Client: My target is a Clostridium xylose isomerase-like TIM barrel domain-containing protein: MVVKIIIVTSLGVTVYIENNSIIDTINYKPDDLKIIFDRNPKAELLLDIAHIDSYEHLKEIINIKYPKCLHIADKHFSAKHEHLPIGEGDLDFELIFSQHLSNLEGRIILEVIGDNAVITNSKDKILKAILSAK
My starting nanobody is: QVQLVETGGGLVQAGGSLRLSCAASGNISSRPISGWFRQAPGKQRELVAAIYWSDTLDYADSVKGRFTISRDNTKGSVYLQMNSLKPEDTAVYYCAAFEEPSPHGLTLYWGRGTQVTVSS

A model of the two together, with the target as the first chain:
């Protein structure tokens, strides 16, 4: 198993396993993620929203393991790997939080490249999407 | 971990009032964005009211003039006063808190919910 972010210790640390984009096939396919979580039931999903290729792809991942932490950025669905400021890609975050992640609790971490103003604007848009979910 | 606990739900007749309270069971930042959401059976969760860091308020159109969100900054408690209740207000009501532990991050907390039932 290739862990992209976290090494497990015997000290009771929670391991997070992140889904990859299509450019790195390890942990990309839902079937591969299912095998990993079936074999590691105590591991949690760190869901990177910018690694999905469609909302059906998102739904498949979430049905395998509901995430406890997000990495969030925008993307165009045509891009293989992209982390844009929120609002500059194709992702509908109101739809994501209302239809797929309505029960999310825990941390959201922005993986947006930019200065403080870009990051602040992106964070404000995500908060509005969560508060506007219905 | 932190748990938000809602109290004050119950059964009430249309036109009546209820006051919901939300308290944290652990440490949370002093002034998170806090809110009340509701979910009726078979429906998506929707925002009812929010109170921002600045004490700026936000309400769903369906509750404006009837519901009031407030915060007791000394206790860290958040309240929802619900007046002129209608059967369509029937739902599970959830308290939420949203804090900014870092420039790049948000932390979300949800309560377990309290049932509000408005009978005709």
């Amino acid at each position: 198993m290739v862990v992209k972010i976290i090494i497990v210790t015997s000290l009771g640390v929670t391991v997070y396993i992140e889904n990859n984009s299509i450019i790195d096939t390890i942990n990309y396919k839902p079937d591969d993620l299912k095998i990993i979580f079936d074999r590691n039931p105590k591991a949690e999903l760190l869901l990177d929203i910018a690694h999905i290729d469609s909302y059906e792809h998102l739904k498949e991942i979430i049905n395998i393991k509901y995430p406890k932490c997000l990495h969030i950025a925008d993307k165009h669905f045509s891009a293989k790997h992209e982390h844009l400021p929120i609002g500059e890609g194709d992702l509908d975050f109101e739809l994501i939080f209302s239809q797929h992640l309505s029960n999310l609790e825990g941390r959201i971490i922005l993986e947006v490249i930019g200065d403080n103003a870009v990051i602040t604007n992106s964070k404000d848009k995500i908060l509005k999407a969560i508060l506007s979910a219905k | 971990q932190v748990q938000l606990v809602e109290t004050g739900g119950g059964l009430v007749q249309a036109g009546g009032s209820l006051r919901l309270s939300c308290a944290a069971s652990g440490n949370i930042s002093s002034r998170p964005i806090s809110g009340w959401f509701r979910q009726a059976p078979g429906k998506q969760r929707e925002l009812v009211a929010a109170i921002y860091w600045s004490d700026t308020l936000d309400y769903a159109d369906s509750v404006k003039g009837r519901f009031t969100i407030s915060r007791d900054n000394t206790k860290g408690s958040v309240y929802l006063q619900m007046n002129s209740l209608k059967p369509e207000d029937t739902a599970v009501y959830y308290c939420a808190a949203f804090e900014e532990p870092s420039p790049h991050g948000l932390t979300l907390y949800w309560g377990r919910g309290t049932q509000v039932t408005v009978s005709s």
What does the site look like?

Consultant: Numbering runs sequentially along each chain, with no antibody scheme. The binder's CDR3 makes backbone hydrogen bonds along the target's loop and strand at G106, I108 and L110. Alongside, a target helix presents K123 and a hydrophobic patch of L127, I130 and L131. All structures and binding effects here are computed predictions, not laboratory measurements.

Client: In CDR3, F98 covers that patch and L108 touches target L104, I108 and I130. Is F98S+L108G a better, worse or equivalent binder?

Consultant: A far worse one, by prediction, with no reliable pose. Losing hydrophobic bulk is the likely cause, though the two edits cannot be separated.

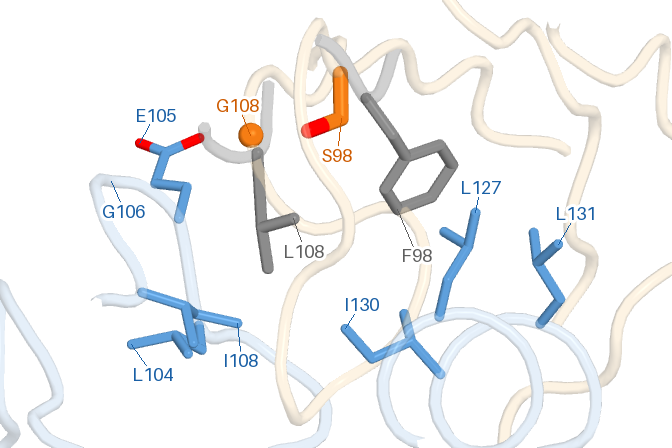
F98S+L108G overlaid on the earlier pose near target L104, I108, L127, I130 and L131, with old side chains gray, new ones orange and target residues blue. Each close-up shows one of several predicted models, with close polar atoms joined by dashes; the text goes by what most predictions agree on, which may be fewer bonds.

Client: Binder T107 rests against target R107. Is T107H likely to harm binding?

Consultant: Yes, severe harm is predicted. The binder has no dependable placement, perhaps because a ring is too bulky between two residues that pair with the target's backbone.

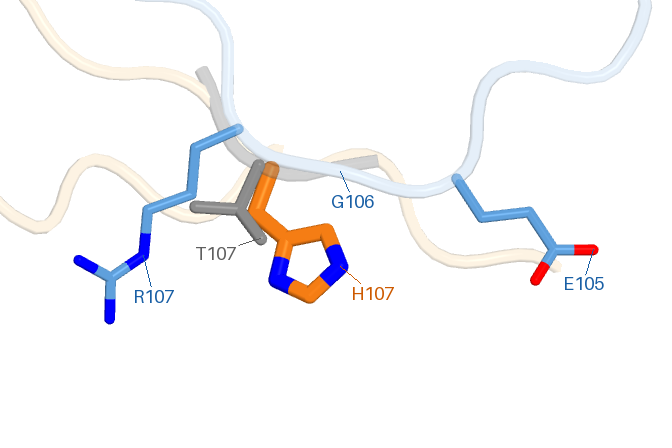
T107H beside target E105, G106 and R107.

Client: W53 in CDR2 only grazes target L127. Does W53S leave affinity intact?

Consultant: Predicted affinity actually increases, so this becomes the working design. S53 makes no lasting contact, while binder T107 gains packing against target G106. Shedding a large, little-used ring may help the binder settle.

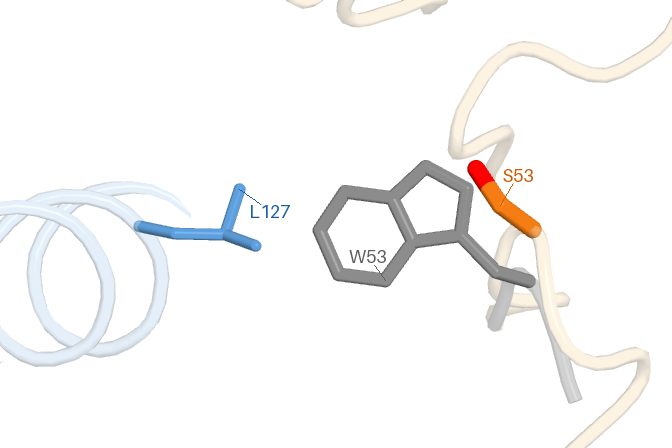
W53S near target L127.

Client: Binder L108 touches target I130 and bonds to the backbone of target G106. Would switching to L108Y improve our hit?

Consultant: No, a large setback is predicted, and no convincing pose emerges. Tyrosine is probably too large and polar for the space leucine fills.

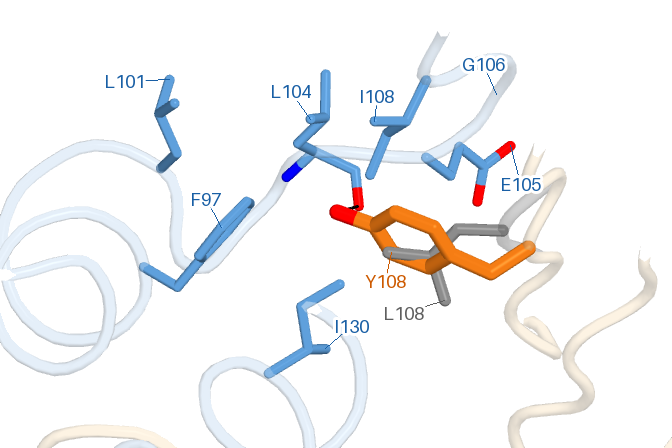
L108Y among target L104, G106, I108 and I130.

Client: E100 in CDR3 forms a salt bridge with target K123. Would E100Y be a stronger or weaker candidate?

Consultant: Weaker, the prediction suggests. Tyrosine packs against that lysine, while binder L106 loses its contact with it. Small gains elsewhere apparently cannot replace the charge pairing.

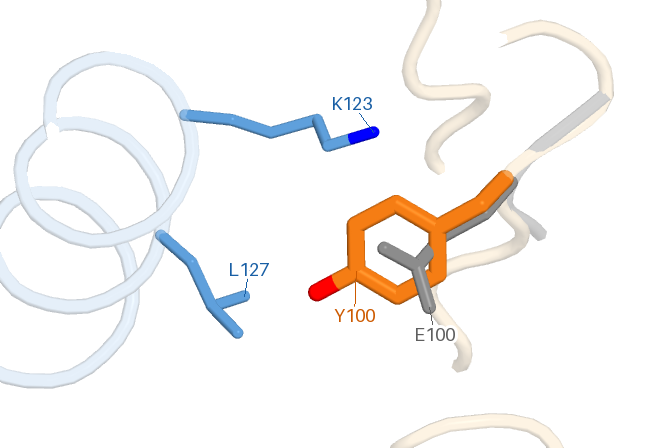
E100Y with target K123 and L127.

Client: G105 in CDR3 lightly brushes target I108 and K123. How does G105N rate: better, worse or equivalent?

Consultant: About equivalent, as modelled. Asparagine reaches target I109 and binder L106 picks up target L127, but binder P103 loses its backbone hydrogen bond to target K123. These changes may cancel out.

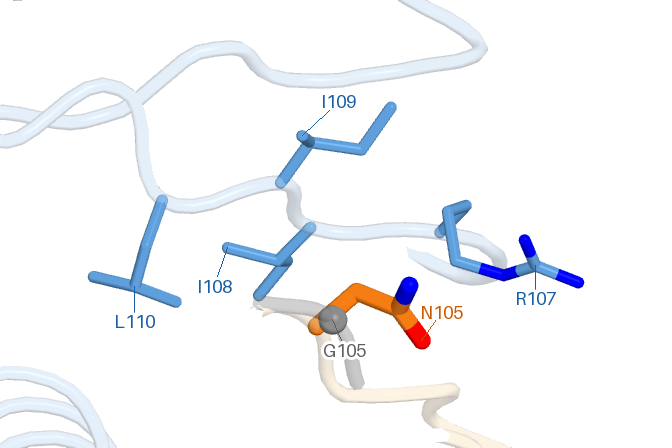
G105N along target R107, I108, I109 and L110.

Client: Binder T107 now lies against target G106. Is T107N likely to be harmful?

Consultant: No, it is predicted to be neutral, although asparagine only skims target G106 and R107. Given the histidine result, modest size may matter more here than close packing.

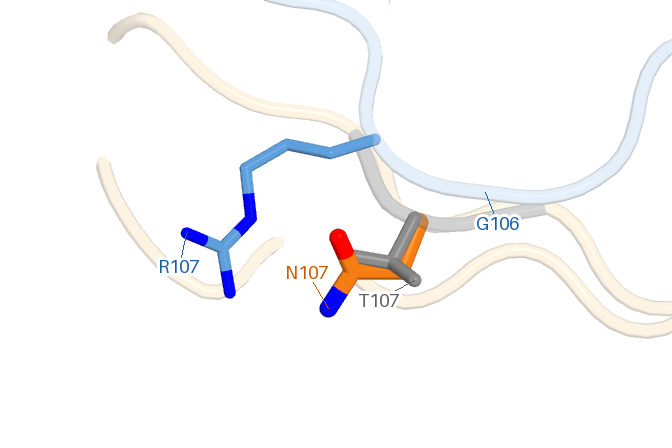
T107N beside target G106 and R107.

Client: Binder S53 has no stable contact, while H104 in CDR3 touches target I119 and pairs with the backbone of target L110. Does S53D+H104G preserve affinity?

Consultant: Yes, computed affinity is about the same. D53 also stays free, and glycine keeps the backbone bond without the packing, which suggests the histidine ring is dispensable. The working design still carries only W53S.

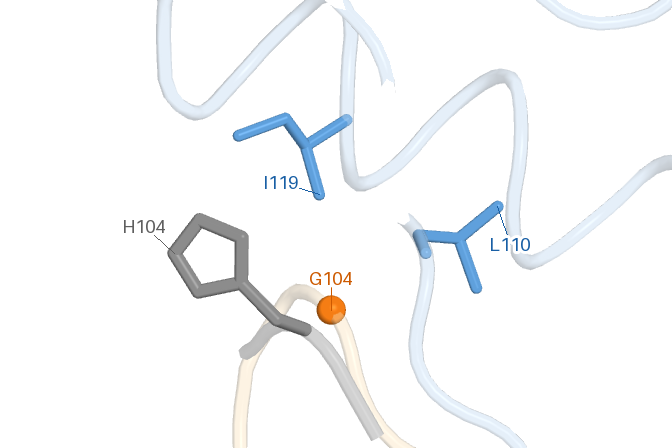
H104G with target L110 and I119.

Client: Take that same H104, plus binder F98 on the hydrophobic patch. Would F98D+H104V improve on the working design?

Consultant: No, it is a major predicted setback. Valine keeps histidine's contacts, but D98 leaves the patch for a salt bridge with target K123. The pose shifts, with binder Y52 gaining helix contacts and framework Q44, R45 and L47 losing contacts. I suspect the charge suits the patch poorly, though this pair alone cannot establish that.

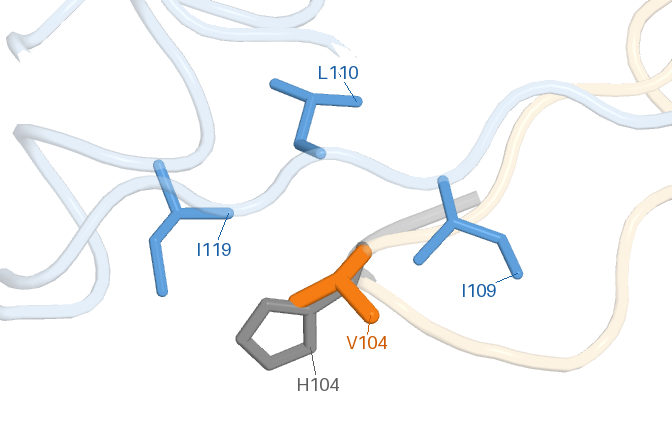
H104V near target I109, L110 and I119.

Client: Binder L106 leans on target K123 and pairs with the backbone of target I108. Is L106K a stronger or weaker candidate?

Consultant: Much weaker in the prediction, with no trustworthy pose. Leucine can pack along a lysine's hydrocarbon stem, whereas a second positive charge would probably be repelled.

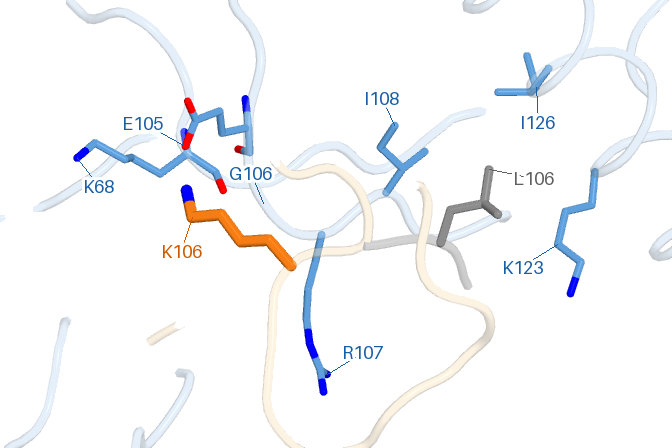
L106K overlaid on the earlier pose near target R107, I108, K123 and I126.

Client: Y52 in CDR2 sits against target L131. Is Y52V better, worse or equivalent?

Consultant: Worse, as computed. Valine hardly reaches that leucine, so it seems too short to cover this edge of the patch.

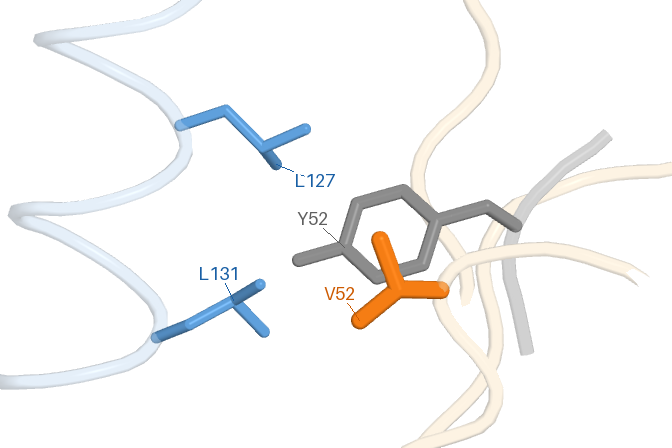
Y52V with target L127 and L131.

Client: Binder F98 contacts target L127, I130 and L131. Is F98Y likely to hurt?

Consultant: Yes, it is predicted to hurt badly. Tyrosine touches the same residues, so the contacts do not explain it. One possibility is the cost of burying a hydroxyl without a hydrogen-bond partner.

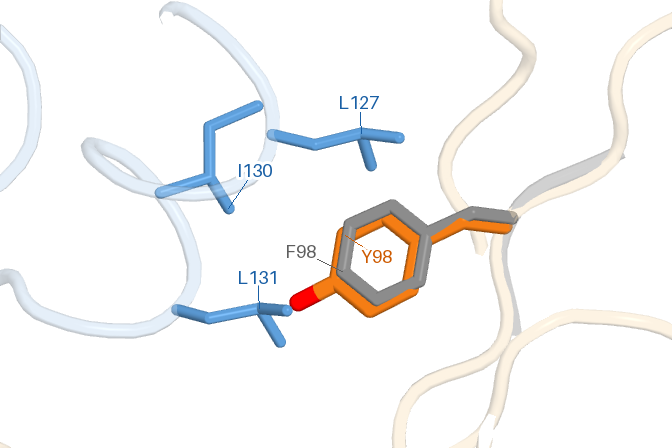
F98Y against target L127, I130 and L131.

Client: Binder T107 and L108 both engage target G106, and the leucine also meets target I130. Does affinity hold with T107F+L108G?

Consultant: No, predicted affinity drops sharply and the pose becomes uncertain. Either the added ring or the missing leucine could be responsible, as earlier variants cast suspicion on both.

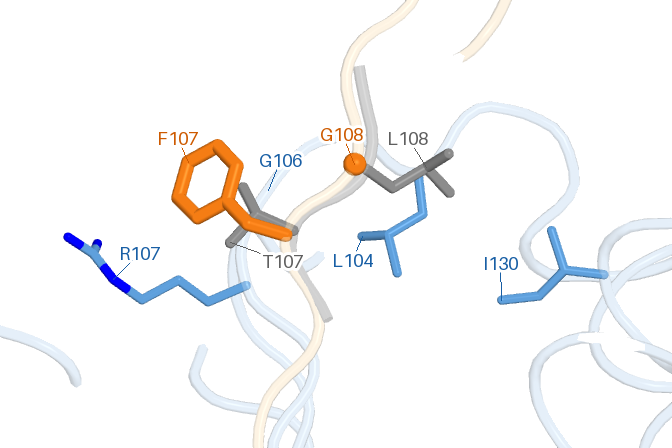
T107F+L108G near target L104, G106, R107 and I130.

Client: Back to binder H104, which meets target L110 and I119. Would H104V alone be an improvement?

Consultant: No, it is modelled as a lateral change, keeping both the backbone bond and the packing. That points to F98D as the damaging edit in the earlier pair.

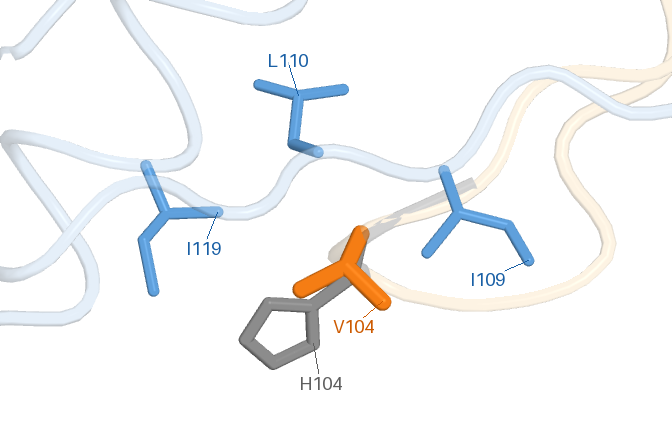
H104V alone beside target I109, L110 and I119.

Client: S34 in CDR1 makes no persistent target contact. Would S34W be stronger or weaker?

Consultant: Stronger, according to the prediction, and it joins W53S in the working design. Tryptophan makes no stable contact either, but binder L106 gains packing on target L127. The effect may be indirect, perhaps through support for CDR3.

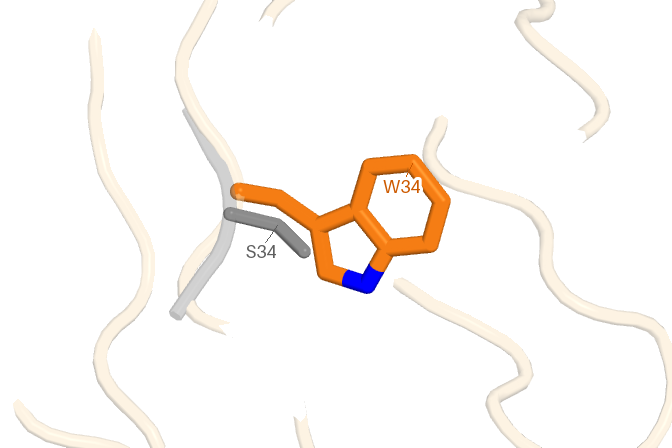
S34W, with no target residue close enough to draw.

Client: D55 in CDR2 also lacks a regular partner on the target. How would you evaluate D55G?

Consultant: As roughly equivalent in predicted binding, so it is not kept. Glycine stays out of contact too, and binder Q44 gains a hydrogen bond to the backbone of target K134 with no evident benefit.

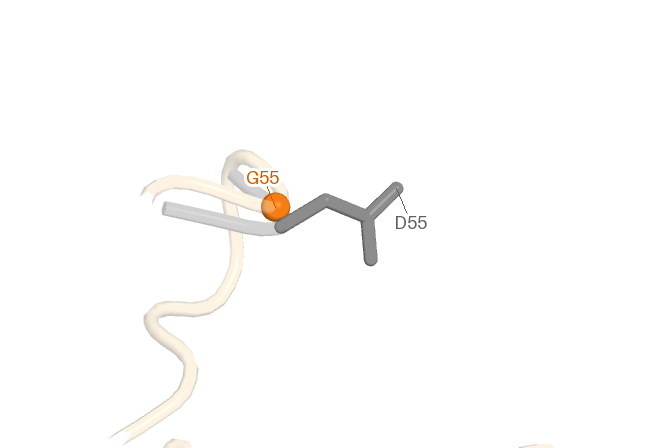
D55G, with no target residue near enough to show.

Client: Y109 in CDR3 has no consistent contact with the target. Is Y109E likely to be harmful?

Consultant: Yes, the expected harm is large. Glutamate just brushes target E105, so like charges may repel. The tyrosine might also support the binder's own loop; so slight a contact cannot settle it.

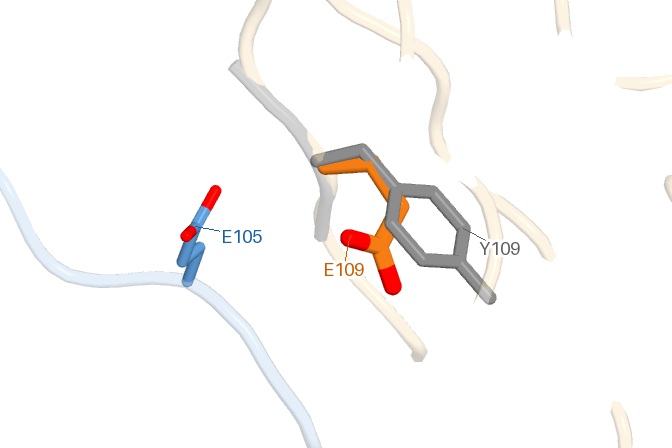
Y109E near target E105.

Client: Binder F98 covers the hydrophobic patch, and G105 grazes target I108 and K123. Does F98I+G105V leave affinity intact?

Consultant: Modelled affinity actually rises, and both edits are kept. I98 holds target L127 and L131 but gives up I130, while V105 packs against target R107 and I109. Binder L106 also gains target I126, and binder L108 gains target I108. Branched hydrophobic side chains may seat the loop more snugly, but neither edit can take the credit alone.

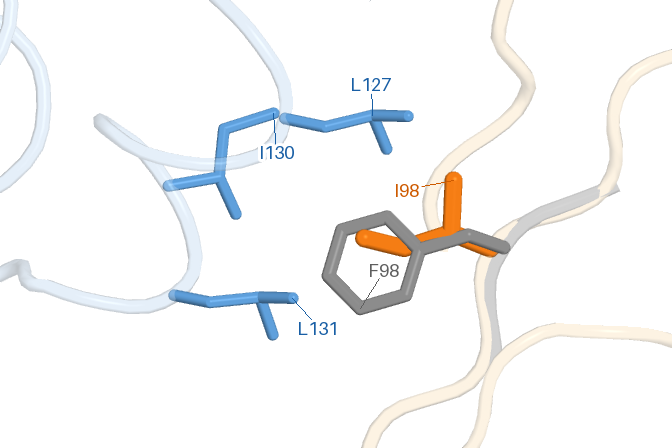
F98I against target L127, I130 and L131.

Client: Which design comes out best overall?

Consultant: The one carrying S34W+W53S+F98I+G105V, which has a confidently modelled interface and is predicted to bind far better than the start: QVQLVETGGGLVQAGGSLRLSCAASGNISSRPIWGWFRQAPGKQRELVAAIYSSDTLDYADSVKGRFTISRDNTKGSVYLQMNSLKPEDTAVYYCAAIEEPSPHVLTLYWGRGTQVTVSS

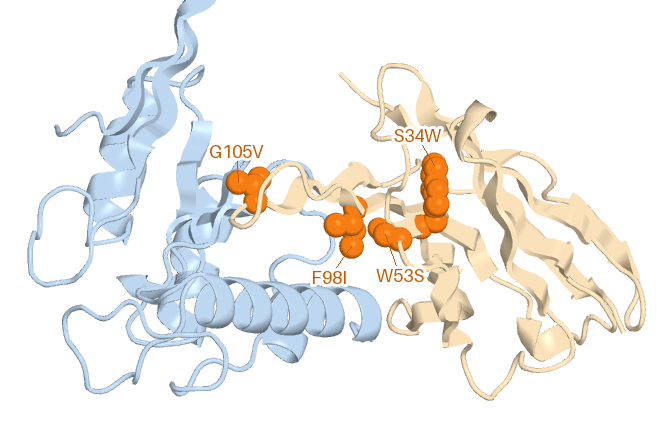
The whole final complex, with the target pale blue, the binder pale orange and side chains that differ from the start as orange spheres.

Client: So what does this target want from a binder?

Consultant: The predictions favor a CDR3 whose backbone at 104, 106 and 108 pairs with target L110, I108 and G106, while its side chains cover the helix. That means leucines at binder 106 and 108, glutamate at 100 facing target K123, and a nonpolar residue at 98: phenylalanine, or better, isoleucine together with valine at 105. Binder I33, F37, L47 and the long ring of Y52 complete the cover of target L127 and L131, while framework R45 and W110 hydrogen-bond to the target's loop backbone.

Away from direct contact, the predictions prefer tryptophan at binder 34, serine over tryptophan at 53, and tyrosine over glutamate at 109. Binder positions 55 and 104 appear tolerant. The things to avoid in the binder are polarity at 98, even one hydroxyl, positive charge at 106, rings at 107, tyrosine or probably glycine at 108, and a short side chain at 52.